# Side-chain swaps in a minibinder against beta-hydroxyacyl-ACP dehydratase

The site studied on bacterial beta-hydroxyacyl-ACP dehydratase posed a mixed chemical problem. A largely hydrophobic helix lay beside a strand rich in charged side chains, so a binder had to cover nonpolar surface while compensating polar groups for the water it displaced.

Target sequence: MRFFLVDRILELEPPKRIVGVKNLSLAEEYLADHFPAYPVLPGVMMLEALVQTAAWLVRASTDFQKGLILLREARNVRYGSFVRPGGQLQMDVSAIEIGEAETRFKAVGRCEGQVAVQAKLTLEHLNVADEDANRADVDAALGPFWRERFQLVGGPQALGARPRTTTEHPSF

Starting binder, 71 residues: MSIEEQVEEIAEEIRRVFGERNVALKFRIYRLPDGELNVMAARDAEEIDSMVAEEVEDPEPLAEVTIERRR

This is the structural model for those sequences.
């Protein structure tokens, strides 16, 4: 994977929903080409940020037992507001239909409350060994790799967050 | 920025972001009746055609990018 676009996971409710963020910096290499006088987060990078956010939901929901998570289908990808350097894209992804080998999602990216990108996605989730039994070692390596990264982006904290109750006795 | 320039930039971005994936995908870019751009992706054109029939009146894409599976 060439770009790691989810900087932090803010909310995580397996198997149904995840919220993550991508911060945009002027230091990002691809802004040199898009657009030198008017740098903005490219639309396809926003789509990829939604895909990577959805992949985190699959990883957490399957306890990292799927080594390979691939975009299978993107439906109605639409772009809205621009995200400029110093801005933050918030990725809000919900599972619509969860299968053994693929999951469908609705996904929205927002900046300052405005929709910047939206899509329906299907991710395929499998193990490399499913297509090539001699490659099970790849699957075994991918789980620990993604678990370590999950910690870097605040996954355990987001997963451990409790819903705030509205009762007056929250300390029980 | 013209529509043609926006479409060409999206196509270039697709190649940059997805071109090194070991998955075959086809992307098509459409203009919706409201004038906004729409991107669809699937394994092949037939699957995209099925999706487009539900969402757009004119099925002719402005651009297509095919990402080939690497061996």
């Amino acid at each position: 994977m060439r770009f790691f676009l989810v900087d932090r996971i803010l909310e995580l409710e397996p198997p149904k929903r995840i919220v993550g963020v991508k911060n945009l910096s002027l230091a990002e290499e691809y802004l040199a080409d898009h657009f030198p006088a008017y740098p903005v987060l490219p639309g396809v990078m926003m789509l990829e940020a939604l895909v990577q956010t959805a992949a985190w939901l699959v990883r957490a929901s399957t306890d990292f037992q799927k080594g390979l998570i691939l975009l299978r289908e993107a439906r109605n990808v639409r772009y809205g507001s621009f995200v400029r350097p110093g801005g933050q894209l918030q990725m809000d992804v919900s599972a619509i239909e969860i299968g053994e080998a693929e999951t469908r999602f609705k996904a929205v990216g927002r900046c300052e409350g405005q929709v910047a990108v939206q899509a329906k996605l299907t991710l395929e989730h499998l193990n490399v060994a499913d297509e090539d039994a001699n490659r099970a070692d790849v699957d075994a390596a991918l789980g620990p790799f993604w678990r370590e990264r999950f910690q870097l982006v605040g996954g355990p904290q987001a997963l451990g967050a409790r819903p705030r109750t509205t009762t007056e006795h929250p300390s029980f | 920025m013209s529509i043609e320039e926006q479409v060409e930039e999206i196509a270039e971005e697709i190649r940059r972001v997805f071109g090194e994936r070991n998955v075959a995908l086809k992307f098509r870019i459409y203009r919706l009746p409201d004038g906004e751009l729409n991107v669809m992706a699937a394994r092949d054109a037939e699957e995209i055609d099925s999706m487009v029939a539900e969402e757009v009146e004119d099925p002719e894409p402005l651009a297509e990018v095919t990402i080939e599976r690497r061996r």

In the starting model, the binder's first helix lay against the target's helix, while its second strand and second helix met the target's strand. Each round made swaps in the parent, the best design up to that point. All structures and changes in binding described here were computed, and none was measured.

## Leucine in place of Arg69

Leucine in place of Arg69 was predicted to weaken binding, and the parent was kept. This loop arginine had formed a salt bridge with the target's Glu131, whereas leucine found no lasting partner. One swap could not distinguish the cost of removing arginine from that of introducing leucine.

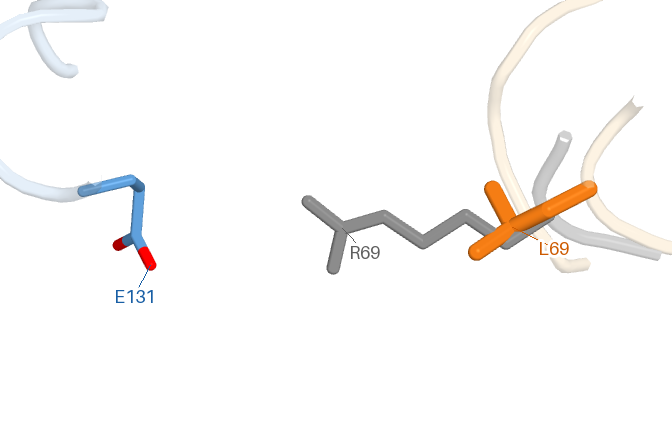
Leucine in place of Arg69 near target Glu131, with the old side chain gray, the new one orange and target residues blue. The close-ups each come from a single predicted structure, whose polar contacts are dashed; a bond that most other predictions lack is treated as absent in the text.

## Valine in place of Glu13, lysine in place of Glu47

Valine at 13 and lysine at 47 were together predicted to be severely damaging, and were dropped. In the first helix, Glu13 had hydrogen-bonded to the target's His34 and Val44 backbone; in the second, Glu47 had paired with target Arg72. Neither replacement could supply that chemistry, but the variant could not be placed reliably, and neither swap was isolated.

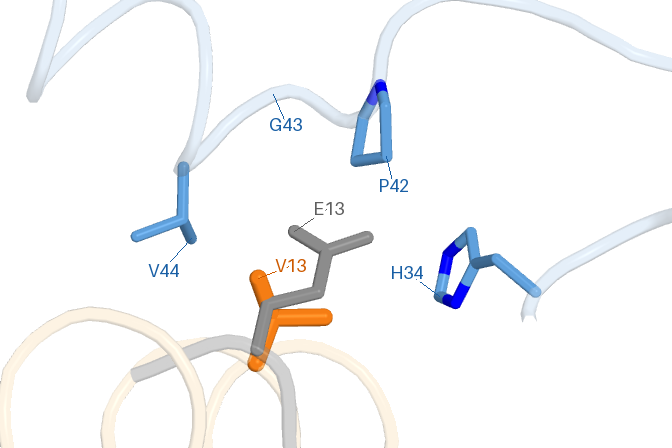
Valine in place of Glu13, with target His34, Pro42, Gly43 and Val44.

## Isoleucine in place of Arg21

Isoleucine in place of the loop residue Arg21 was predicted to be tolerated, without displacing the parent. A salt bridge to the target's Glu48 gave way to packing against it, and binder Glu20 reached target Phe3. The charge pair therefore seemed dispensable.

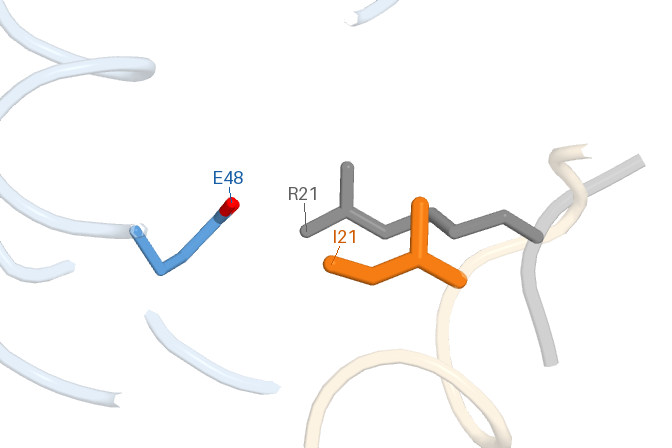
Isoleucine in place of Arg21, beside target Glu48.

## Proline in place of Ala41

With proline in place of Ala41, binding was predicted to weaken greatly, and the swap was discarded. Ala41, in the second strand, had shared a backbone hydrogen bond with the target's Ala74. Proline lacks an amide hydrogen and constrains the backbone, so disrupted strand pairing may explain why no dependable complex emerged.

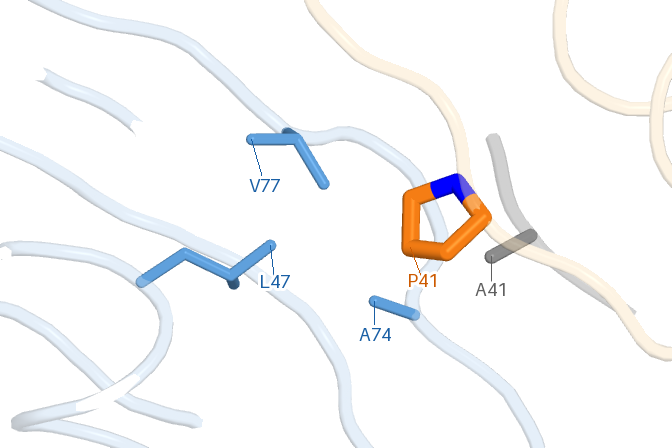
Proline in place of Ala41, with target Leu47, Ala74 and Val77.

## Tyrosine in place of Phe18, isoleucine in place of Arg21

Tyrosine at 18 with isoleucine at 21 was predicted to strengthen binding, giving a new parent. On the first helix, tyrosine preserved phenylalanine's packing against the target's Val44, Leu47 and Leu71, and added packing and a hydrogen bond to Glu48. Binder Ile21 also rested against that glutamate, while binder Glu20 hydrogen-bonded to the backbone of target Met1.

Since isoleucine alone had been neutral, tyrosine probably supplied the gain. Its ring suited the hydrophobic patch, and its hydroxyl could satisfy the neighboring carboxylate.

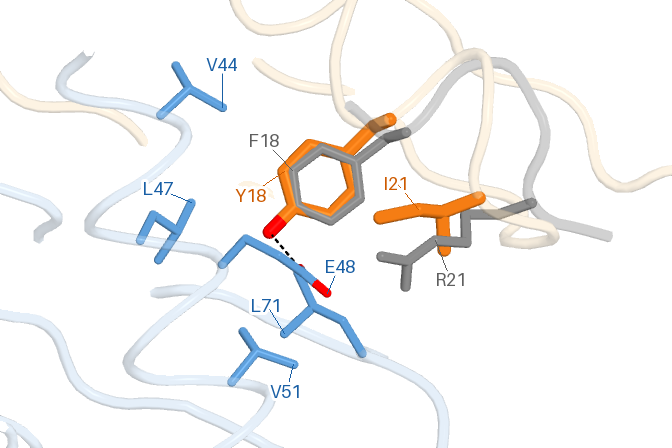
Tyrosine in place of Phe18 and isoleucine in place of Arg21, with target Val44, Leu47, Glu48 and Leu71.

## Serine in place of Phe27, aspartate in place of Glu55

Serine at 27 and aspartate at 55 were predicted to weaken binding sharply, so the parent stood. Phe27, in the first strand, had only grazed the target's Leu47, and serine made no stable contact. On the second helix, the shorter aspartate kept the salt bridge to target Arg75 but lost the hydrogen bond to Asn76. Binder Tyr18 also lost its bond to target Glu48. Removing the ring may have undermined the first helix, although the swaps' effects could not be separated.

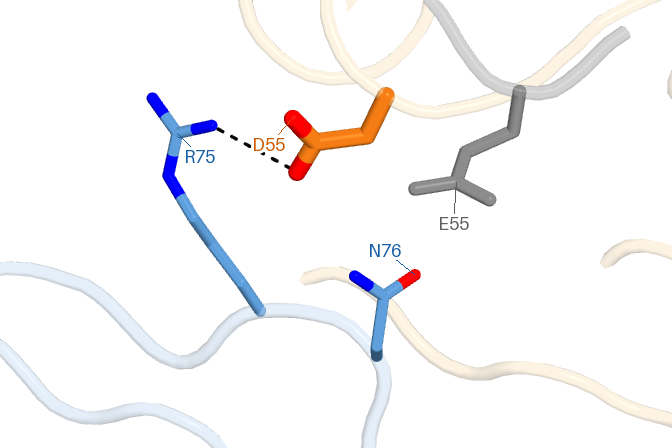
Aspartate in place of Glu55, with target Arg75 and Asn76.

## Histidine in place of Tyr18

Histidine in place of Tyr18 was predicted to be highly damaging and was rejected. It retained none of tyrosine's contacts, and the binder's Glu13 and Ile14 both left the target's Val44. The smaller, more polar ring apparently could not hold the helix against the hydrophobic patch.

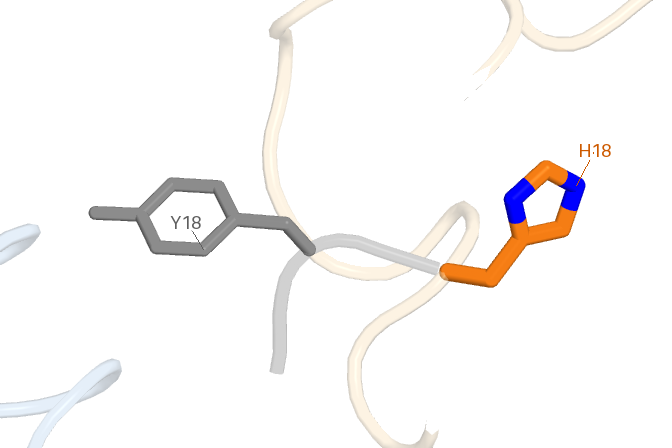
Histidine in place of Tyr18, with the old binder superimposed on the new pose and no target residue near enough to draw.

## Histidine in place of Glu55

Binding was predicted to weaken greatly with histidine at 55, leaving the parent unchanged. Glutamate had engaged the target's Arg75 and Asn76, whereas the variant had no trustworthy binding geometry. A mostly neutral ring was presumably a poor substitute for a flexible carboxylate beside arginine.

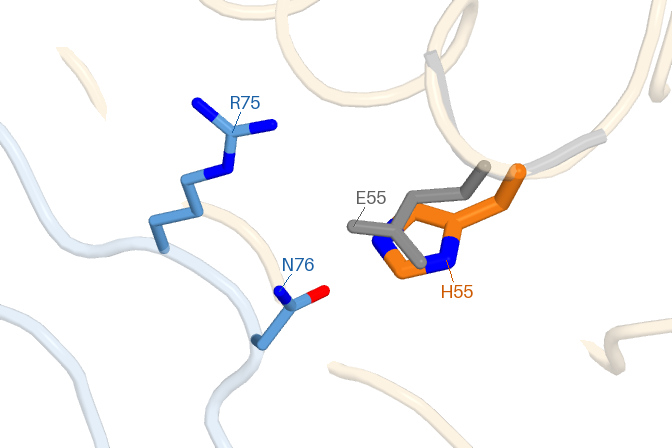
Histidine in place of Glu55, superimposed on the parent's pose, with target Arg75 and Asn76.

## Asparagine in place of Arg69

Asparagine in place of Arg69 was predicted to be advantageous and was carried forward. Like leucine, it gave up the salt bridge to target Glu131 and made no persistent contact. Elsewhere, the binder's Asn22 and Arg70 replaced its Val23 against target Leu70, and binder Glu20 moved from target Met1 to a salt bridge with Arg2. Asparagine may have suited the loop better, but its own contacts did not explain the gain.

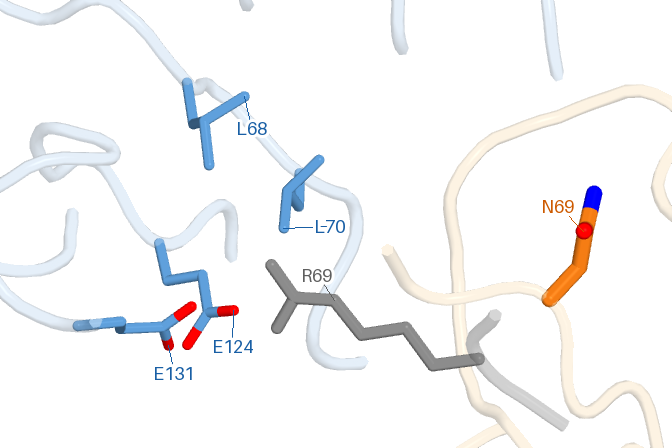
Asparagine in place of Arg69, with target Leu68, Leu70, Glu124 and Glu131.

## Phenylalanine in place of Tyr18, isoleucine in place of Val39

Phenylalanine at 18 combined with isoleucine at 39 was predicted to weaken binding substantially, and neither was retained. Phenylalanine preserved the ring's packing but could not hydrogen-bond to target Glu48. In the second strand, Ile39 kept its hold on target Val77 and added contacts with Asn76 and Tyr79, while binder Asn22 and Arg70 left target Leu70. The missing hydroxyl was a plausible cause, though the bulkier isoleucine may have contributed.

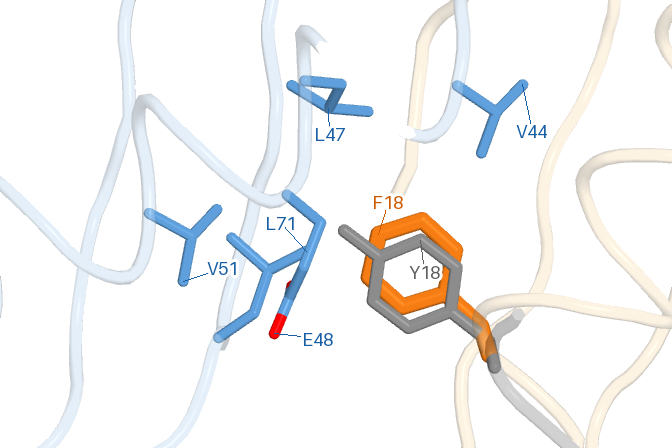
Phenylalanine in place of Tyr18, with target Val44, Leu47, Glu48 and Leu71.

## Methionine in place of Glu13, lysine in place of Arg70

Methionine at 13 and lysine at 70 were predicted to be very damaging and were set aside. Methionine lay against the target's Pro42, Val44 and Met45 without glutamate's hydrogen bonds. In the loop, lysine lost arginine's packing on target Leu70 and its salt bridges to Glu124 and Glu131, despite carrying the same charge. Either loss could have mattered.

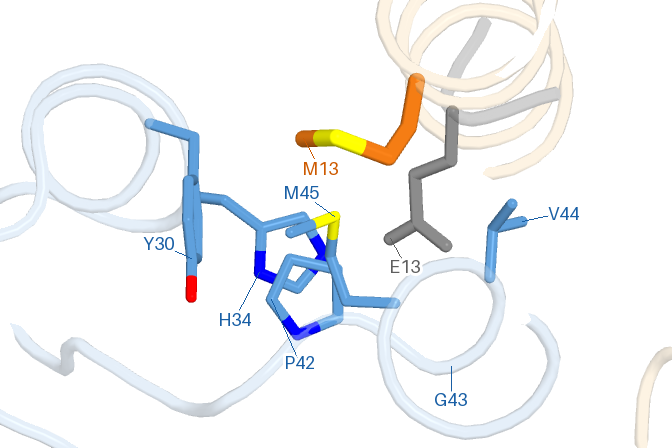
Methionine in place of Glu13, with target His34, Pro42, Val44 and Met45.

## Leucine in place of Val17, asparagine in place of Ala42

The parent also survived leucine at 17 with asparagine at 42, a pair predicted to weaken binding greatly. On the first helix, Leu17 exchanged contact with target Glu48 for Phe3. On the second strand, Asn42 hydrogen-bonded to target Glu73, where alanine had merely brushed Arg72. The binder's Glu13 and Ile14 each lost an interaction with target Val44, suggesting that added bulk at either position shifted the helix.

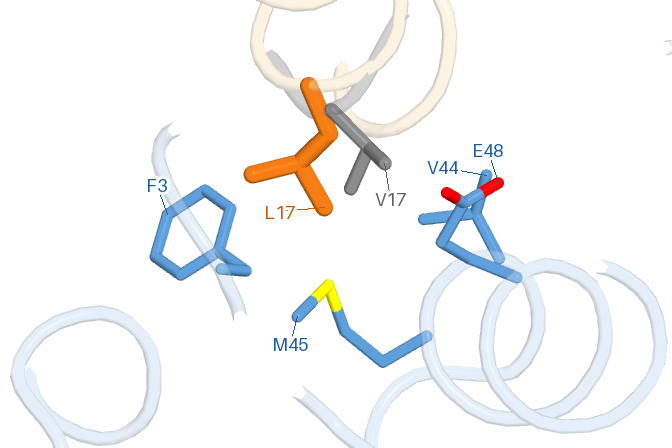
Leucine in place of Val17, with target Phe3, Val44, Met45 and Glu48.

## Alanine in place of Glu13, tryptophan in place of Tyr18

Alanine at 13 with tryptophan at 18 was predicted to be severely damaging and was not adopted. No convincing complex was obtained. Alanine could not reproduce glutamate's hydrogen bonds, and tryptophan may have been too large for tyrosine's space beside the target's Val44 and Leu71.

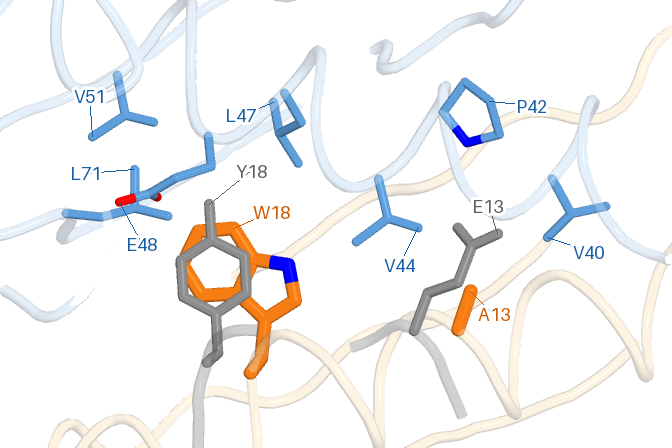
Tryptophan in place of Tyr18 and alanine in place of Glu13, with target Pro42, Val44, Glu48 and Leu71.

## Isoleucine in place of Asp34

Isoleucine in place of Asp34 was predicted to leave binding essentially unchanged, and the parent remained. The loop lost its salt bridge to target Arg78, with nothing replacing it, and binder Glu20 parted from target Arg2. These pairs probably contributed little, as is common where water competes for charges.

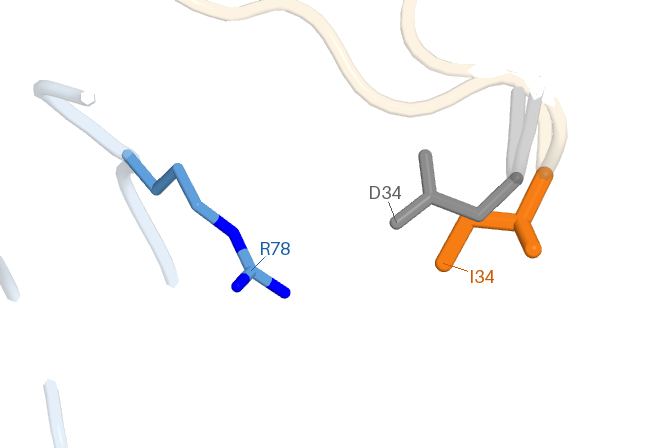
Isoleucine in place of Asp34, near target Arg78.

## Leucine in place of Glu13

Leucine in place of Glu13 was predicted to weaken binding drastically and was discarded. The variant's position on the target was uncertain. This round isolated position 13, suggesting that hydrophobic bulk could not replace a carboxylate accepting hydrogen bonds from the target's His34 and Val44 backbone.

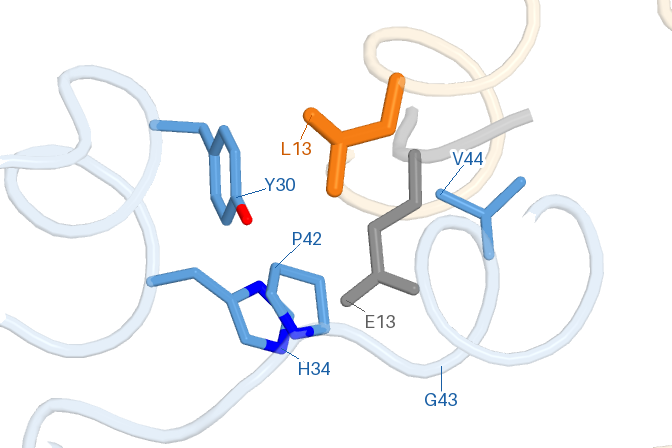
Leucine in place of Glu13, with target His34, Pro42, Gly43 and Val44.

## Tyrosine in place of Met40, proline in place of Glu54

Tyrosine at 40 and proline at 54 were predicted to be advantageous, and both were kept. On the second strand, tyrosine preserved methionine's packing against the target's Arg75 and Asn76 and added a hydrogen bond to the latter. Proline surrendered a salt bridge from the second helix to target Arg75, while binder Ile10 gained contact with target Tyr79. A polar aromatic plausibly suited this surface, but neither swap was tested alone.

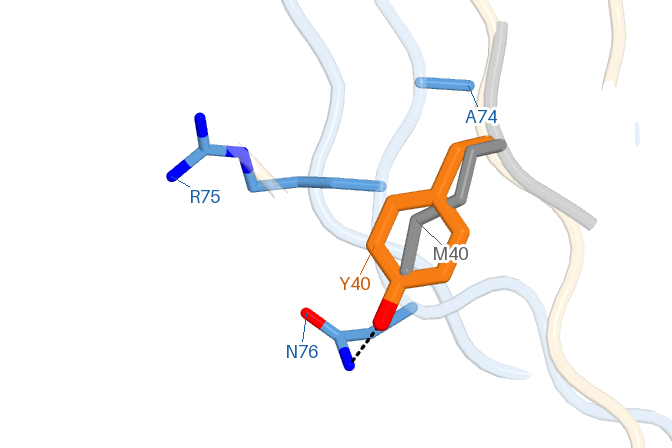
Tyrosine in place of Met40, with target Ala74, Arg75 and Asn76.

## The design carrying Tyr18, Ile21, Tyr40, Pro54 and Asn69

This last parent was the best overall, with a confidently modelled interface and far better predicted binding than the start.

Final sequence: MSIEEQVEEIAEEIRRVYGEINVALKFRIYRLPDGELNVYAARDAEEIDSMVAPEVEDPEPLAEVTIENRR

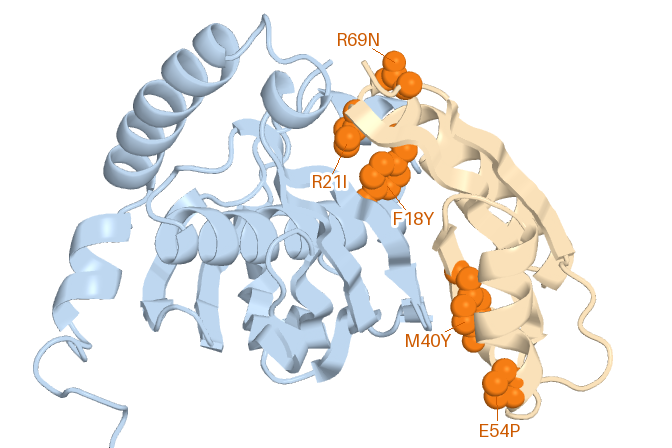
The final complex, with the target pale blue, the binder pale orange and side chains changed from the start as orange spheres.

The predictions favored a first helix combining hydrophobic packing with well-placed hydrogen bonds: glutamate at 13 for the target's His34 and the Gly43 and Val44 backbone, and tyrosine at 18 for its hydrophobic patch and Glu48. They also favored backbone pairing of binder Val39 and Ala41 with target Val77 and Ala74, glutamate at 55 near target Arg75 and Asn76, and asparagine at 69. Support for the binder's Val17, Phe27, Tyr40 and Arg70 came only from paired swaps, while its charges at 21 and 34 appeared optional. The changes to avoid, by these predictions, were nonpolar residues at 13, other rings at 18, proline at 41, histidine at 55 and leucine at 69.